# A helical minibinder on the loops of pseudoazurin

An exposed leucine, followed in the chain by a proline and a histidine, marks a loop on the surface of pseudoazurin from Erythrobacteraceae. The neighboring loops offer more prolines, several glycines and a pair of arginines. This surface was the target for an 89-residue minibinder.

Target sequence: MLDRRTILLGAGATALLAAGRVAAQATSHVVEMTGSPGGDMAFSPRVLRVAPGDSVTFRPVGGPHNCQSTPGMIPQGANSWRGRIGQPVTVTFGRPGYYGYHCLPHRGLGMVGLVIVEGEGRDANLEAARAVSHPGKAAGVWAEIWDEVVS

Starting binder: MNYEILKRIKEKLKESGLYEKYKGKASSEEYYEEIKKMAEELGVNPYELMAVLAVAMNFDDDSEEDLEEFAEETREVAEKALKYLKERR

Predicted structure:
Amino acid sequence: MLDRRTILLGAGATALLAAGRVAAQATSHVVEMTGSPGGDMAFSPRVLRVAPGDSVTFRPVGGPHNCQSTPGMIPQGANSWRGRIGQPVTVTFGRPGYYGYHCLPHRGLGMVGLVIVEGEGRDANLEAARAVSHPGKAAGVWAEIWDEVVS
Amino acid sequence: MNYEILKRIKEKLKESGLYEKYKGKASSEEYYEEIKKMAEELGVNPYELMAVLAVAMNFDDDSEEDLEEFAEETREVAEKALKYLKERR
């Protein structure tokens, strides 16, 4: 008997610890920029779902690649980004929504991708993002992406 | 305006036949080897040259601000590429 119940009544302290942990749960993700001349050029993974506050590093695995946001394919009020050729770029995502991006030299070859930031208001920019026109093979790749992710 | 240099490079690629030869073939080994040789002659990074030529061949005017920033970042390579293409006759 029974001082363990006093310890278990620290359940309120457990709840406070859980609240504190929510603030510390941001995740760092990696998307690789893959392929070289003579092969398929891609972002891997092509579609990534993240939480608000997460970051993504777009990392080249060789080749003449960058990552930049695609005009018209980010939530209103979100910051656009553009990485330099051959260098990584890290983006921190705060606003829920759909964030389309591409490799500038290889967009027409279908080197595109999507980050979906989950949360309230996520779908506010979905119609605008889907309406953007794309050159070359990118149009087909975006059709595949939208078929995969639209709910 | 640095963006205009990409338009001029595209024009010279069309005049030399390279645009039609490689339109839609930026992943081919033949294209890569030709650009690598050009980069060696120009003393520039071959990946940066590939990026300049790919953007010049394929840019979308709707992305004008991004094109100007790209052209500024690659200005030296783009200028060398344009000079090379003008001199090929």

Nothing here was measured: the complexes were computed, and every effect on binding was estimated from those models. Each trial altered the best design so far, called the template, and its changes were carried forward only where stated.

## From the proline loops to the arginine pair

The first trial combined Y47Q and V55Y in the binder's fourth helix. Tyr47 had rested on target Gly63 and Pro64, and Val55 on target Leu104 and Pro105. The variant was predicted to bind more weakly and could not be placed reliably on the target. Losing an aromatic face or crowding the valine's site could each have been responsible.

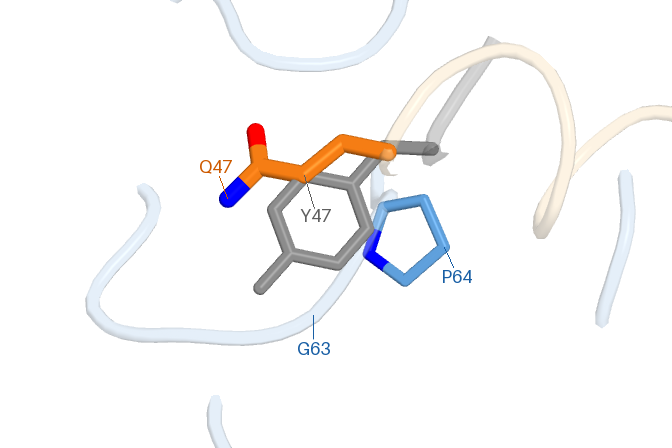
Y47Q is shown by target Gly63 and Pro64, with the old side chain gray, the new one orange and the target's residues blue. Each close-up shows one of several predicted models, with close polar atoms joined by dashes; the discussion ignores those that don't recur across predictions.

The second trial paired S27K with E73Q. Binder Ser27 had shared a backbone hydrogen bond with target Gly38, while Glu73 had formed salt bridges with target Arg82 and Arg84. Predicted binding stayed about the same, so the template stood. In a shifted pose, Lys27 lay against Gly38 and Gln73 only grazed the target. New contacts, from binder Glu69 to target Gln68 and Leu104 and from binder Phe70 to target Pro105, may have offset the lost charge pairs.

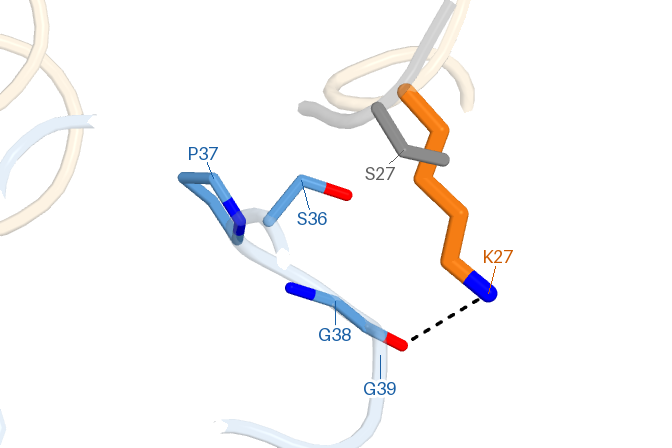
S27K appears beside target Ser36 through Gly39, with the old binder laid onto the new pose.

Next came L6F and E29P. Binder Leu6 had no lasting contact with the target, and Glu29, in the third helix, had only brushed target Pro37 and Gly38. This design was predicted to bind more tightly and became the template. Pro29 settled against both residues, binder Tyr47 gained a hydrogen bond to the backbone of target Gly63, and Phe6 stayed out of contact. Proline suits the start of a helix and plausibly matched this uncharged loop better than glutamate, though neither change was tested alone.

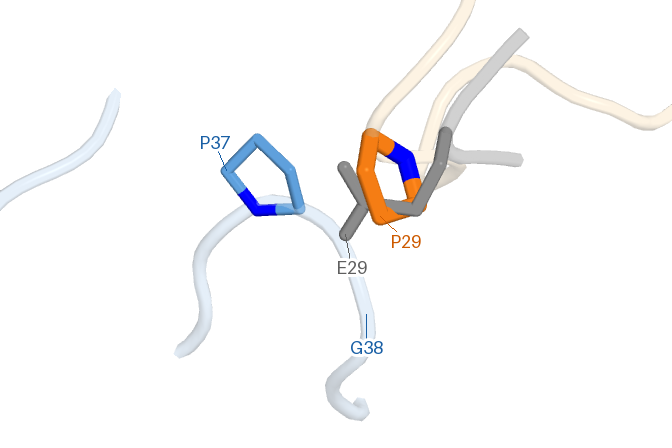
E29P is shown with target Pro37 and Gly38.

The fourth trial, Y32L with F70K, replaced two of the binder's aromatic residues. Tyr32 had lain on target Pro37, and Phe70 on target Ile85 and Leu104. Much weaker binding was predicted, and no dependable pose emerged. A charge between two hydrophobic side chains would probably be costly, but its effect could not be separated from the loss of the tyrosine.

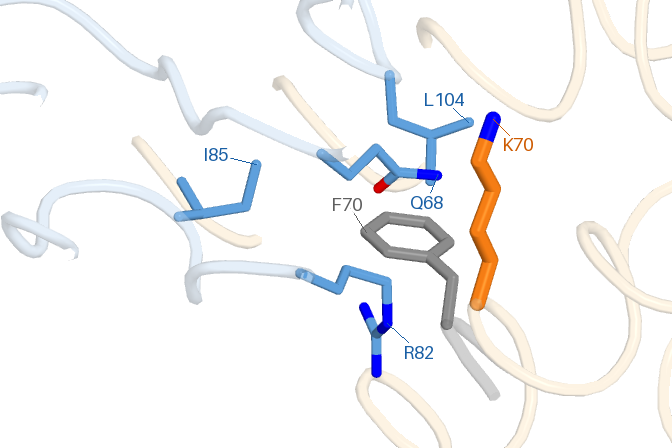
F70K is shown near target Gln68, Arg82, Ile85 and Leu104, with the variant laid onto the earlier pose.

In the fifth trial, E73Q was made alone. In this template Glu73 paired with target Arg82 and leaned on target Arg84. The variant was predicted to bind far more weakly, with no well-defined placement. Glutamine keeps glutamate's shape without its charge, which suggested that the salt bridge mattered. The second trial had tolerated the same change, but in a different sequence that found another pose.

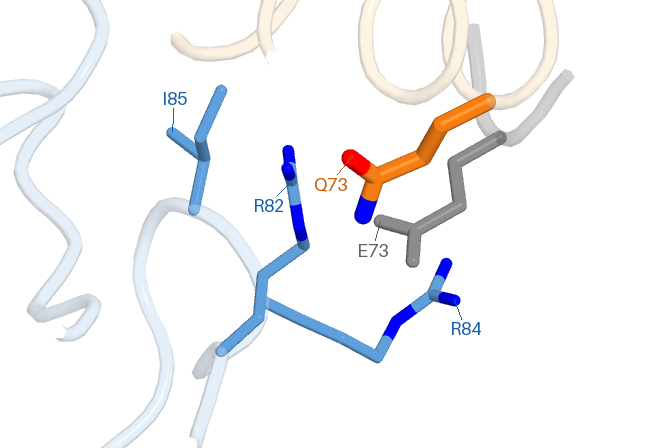
E73Q is drawn with target Arg82, Arg84 and Ile85.

## In and around the target's Leu104 loop

The sixth trial made A78V in the binder's fifth helix, where the alanine had no regular contact with the target. Predicted binding tightened, and the change was kept. Val78 made no steady contact either, yet binder Asn58, Phe59 and Glu65 gained contacts with target Pro105, Leu104 and His102, respectively. The effect was presumably indirect, perhaps through packing within the binder.

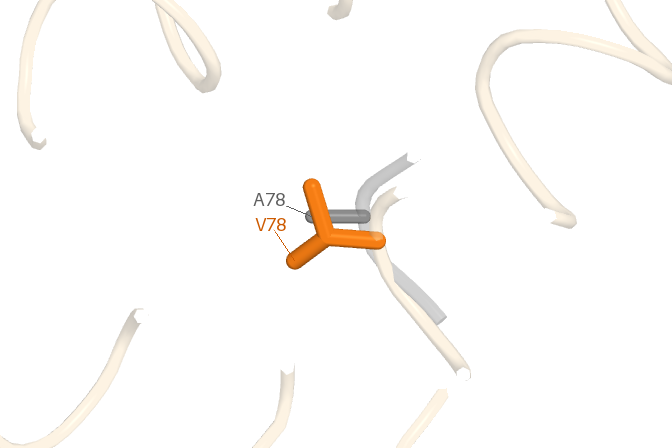
A78V is shown with no target residue near enough to draw.

A26H followed, at a binder loop position that had only skimmed target Met41 and Leu109. The design was predicted to bind far more tightly and took over as the template. His26 hydrogen-bonded to the backbone of target Pro105, as binder Asn58 ceased to, and rested on Leu109. Binder Tyr32 also gained contact with target Met41 and Pro64, and Tyr47 with target Gly62. The imidazole probably suited this spot because it could donate a hydrogen bond while presenting a flat face to the leucine.

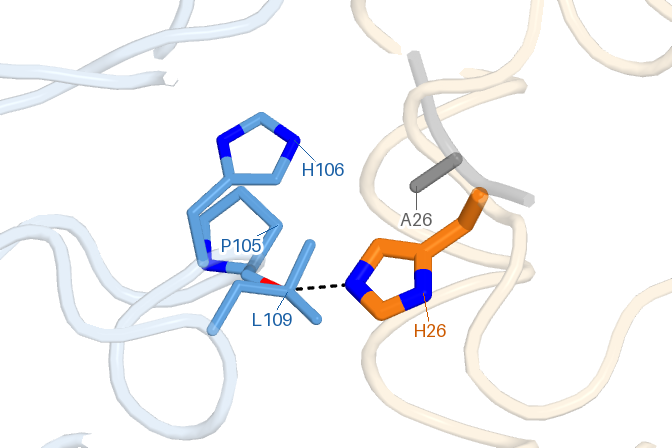
A26H appears with target Pro105, His106 and Leu109.

The eighth trial introduced D62V in another binder loop, where the aspartate had no consistent partner on the target. This variant was predicted to bind more weakly. Val62 just reached target Leu104, while binder His26 lost its hydrogen bond and binder Ser27 and Tyr32 left target Met41. Those losses apparently outweighed the contacts gained elsewhere.

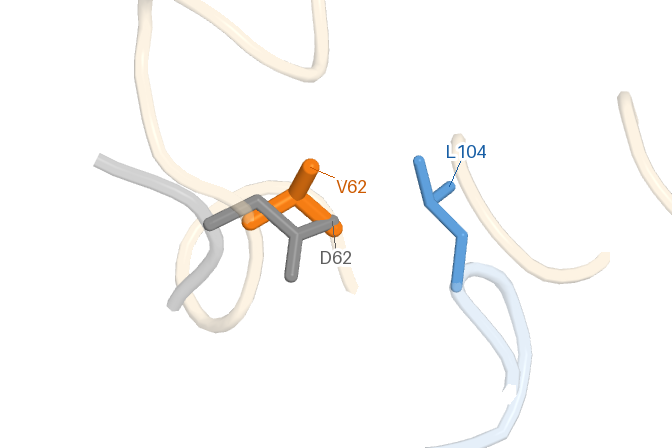
D62V is shown beside target Leu104.

## The Pro37 loop and the opposite edge

The ninth trial joined P29L to E73R. Binder Pro29 had sat against target Pro37 and Gly38, and Glu73 against target Arg82 and Arg84. The prediction was for far weaker binding, without a trustworthy pose. Repulsion between the new arginine and the target's pair was a likely cause, although removing the proline may have contributed.

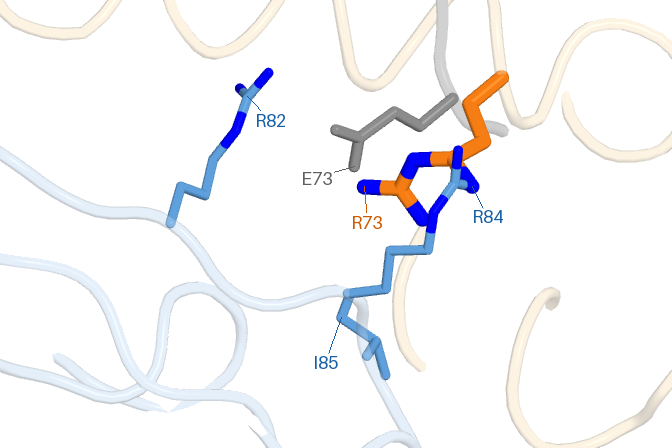
E73R is drawn with target Arg82, Arg84 and Ile85.

Y32L was then tried by itself, removing a binder ring that now spanned target Pro37, Met41 and Pro64. The variant was predicted to bind much more weakly. Leu32 held no steady contact, the pose shifted, and binder His26 lost its hydrogen bond. Leucine seemed too short to bridge the two target loops, so hydrophobicity alone was probably insufficient.

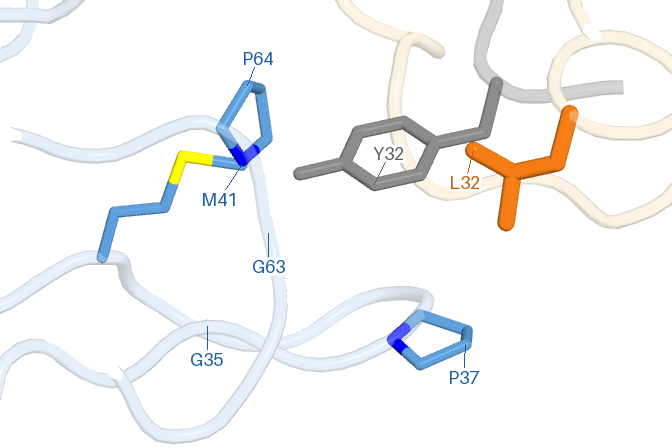
Y32L is shown among target Gly35, Pro37, Met41, Gly63 and Pro64.

The eleventh trial combined F6L with D62V, at two binder positions that had no sustained contact with the target. Together they were predicted to make the design bind more tightly, and both entered the template. Val62 now packed against target Leu104. Binder Asp66 gained a hydrogen bond to target Gln68 and a salt bridge to target Arg82, while binder Glu65 gave up contacts. Only the restored Leu6 distinguished this design from the eighth trial's. Since it stayed off the interface, it may have helped seat the valine through the binder's fold, but the contacts did not show how.

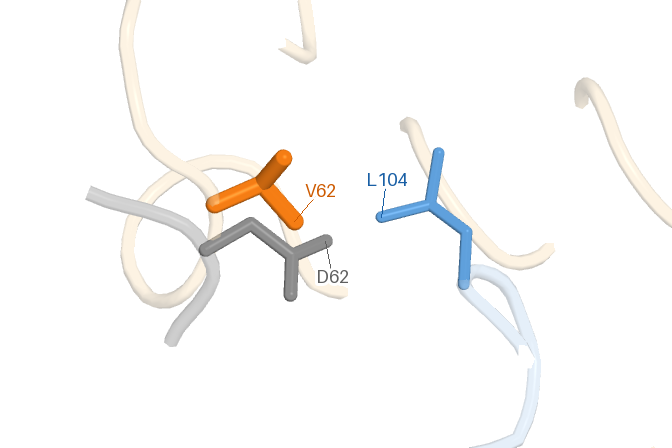
D62V appears next to target Leu104.

## The target's glycine and proline loops

In the twelfth trial, Y47E replaced a binder tyrosine that had covered target Gly62, Gly63 and Pro64 and hydrogen-bonded to the Gly63 backbone. Predicted binding weakened sharply. Glu47 still touched Gly63 and Pro64 but lost Gly62 and the hydrogen bond, and binder His26 lost its bond too. Glycines leave the backbone exposed, and a broad ring probably covered it better than a flexible, charged chain could.

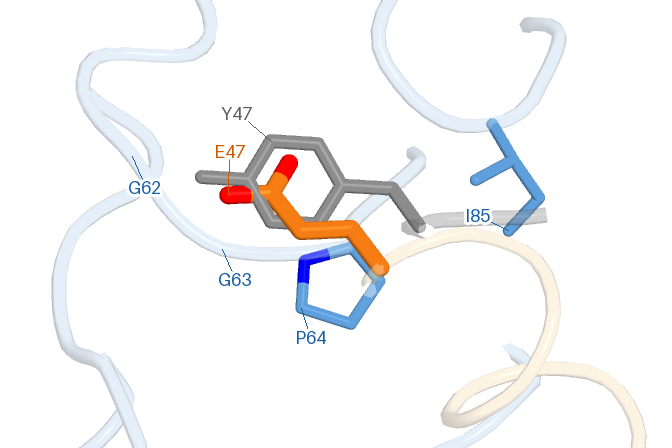
Y47E is shown with target Gly62, Gly63, Pro64 and Ile85.

S28T next added a methyl group to a binder loop residue in glancing contact with target Pro37 and Gly38. The variant was predicted to bind far more weakly. Thr28 touched the same residues just as lightly, but binder His26 lost its hydrogen bond and Tyr32 parted from target Met41 and Pro64. The local contacts offered no explanation, though the branched side chain may have distorted the loop.

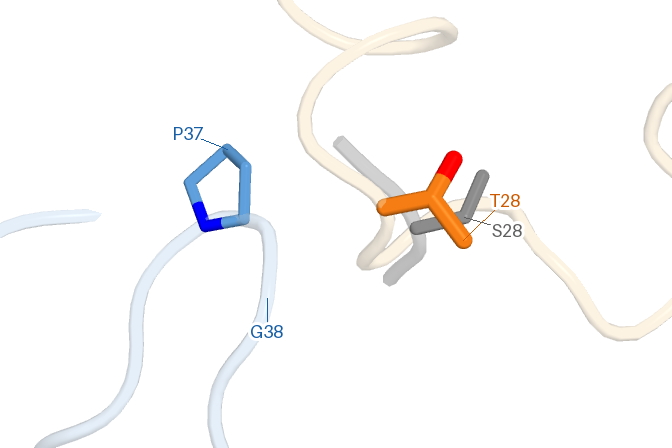
S28T is drawn beside target Pro37 and Gly38.

The fourteenth trial brought together Y32V and M50I. Both binder residues had touched target Pro64, and Tyr32 had also reached target Pro37 and Met41. Binding was predicted to be much weaker. Ile50 retained Pro64, whereas Val32 kept only Pro37. This resembled the loss of reach with Y32L, although a cost from isoleucine could not be excluded.

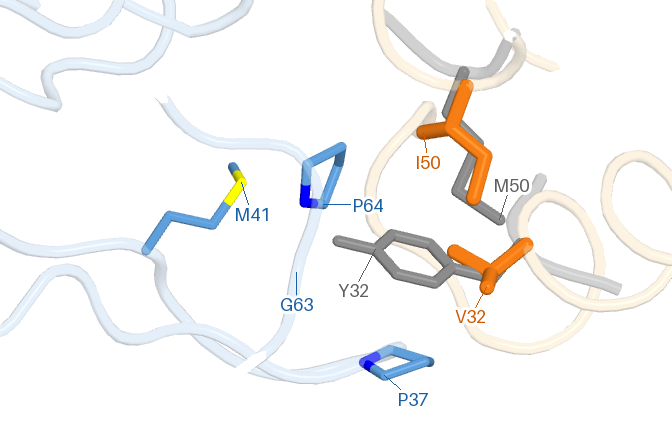
Y32V and M50I appear with target Pro37, Met41, Gly63 and Pro64.

## Target Ile85 and its neighbors

The fifteenth trial made V62L and F70D. Binder Val62 and Phe70 had both rested on target Leu104, with Phe70 also against target Ile85. The design was predicted to bind far more weakly, and its position on the target was uncertain. As with F70K, a charge on this hydrophobic patch was the likely fault, but again a second change clouded the reading.

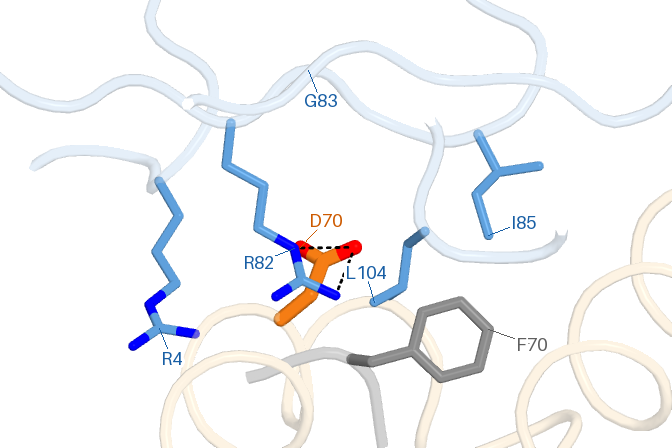
F70D is shown near target Arg82, Ile85 and Leu104.

The sixteenth trial, E48K with E73V, replaced two binder glutamates. Glu48 had lain against target Ile85, while Glu73 had paired with target Arg82 and touched target Arg84. Far weaker binding was predicted, with no convincing pose. Both changes made the binder more positive near the arginines, and either may have done harm.

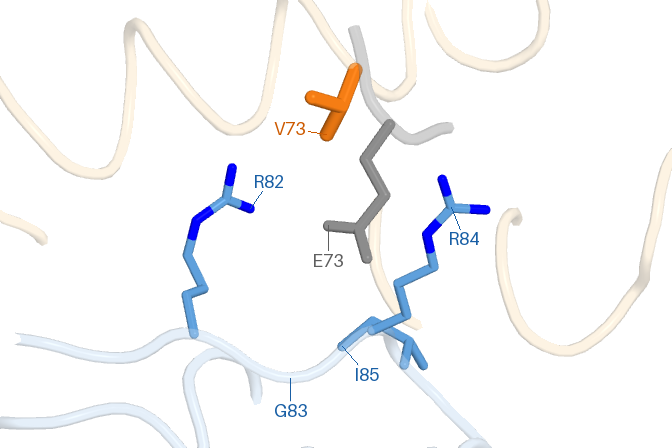
E73V is drawn with target Arg82 through Ile85.

## The whole interface

The best design came from the eleventh trial. It carried A26H, E29P, D62V and A78V, and was predicted to bind far more tightly than the starting binder, with a confidently modelled interface.

Final binder: MNYEILKRIKEKLKESGLYEKYKGKHSSPEYYEEIKKMAEELGVNPYELMAVLAVAMNFDDVSEEDLEEFAEETREVVEKALKYLKERR

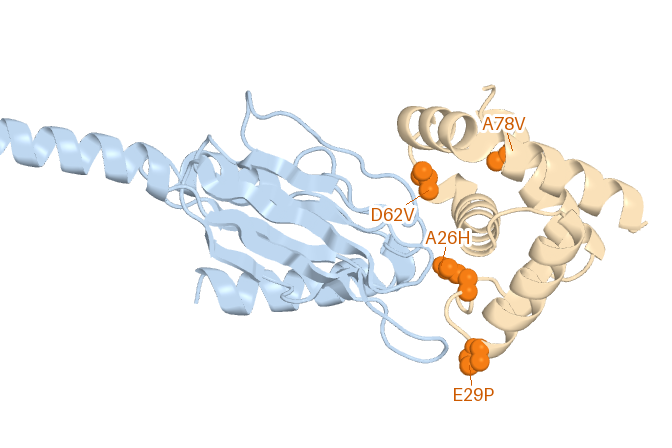
The final complex is shown with the target pale blue, the binder pale orange and the side chains that differ from the start as orange spheres.

The predictions favored rings against the target's glycine and proline loops. Tyrosine at binder position 32 bridged target Pro37, Met41 and Pro64, tyrosine at 47 covered target Gly62 through Pro64, and histidine at 26 reached target Leu109 and the Pro105 backbone. They also favored glutamate at 73 facing target Arg82, serine over threonine at 28, and valine at 78 outside the interface.

Proline at binder position 29 and phenylalanine at 70, the latter on target Ile85 and Leu104, were supported only by paired changes. Valine at 62 was favored alongside binder Leu6 but not Phe6. The models argued against shortening either tyrosine and, less directly, against placing charge on the hydrophobic patch or making the binder more positive beside the target's arginines.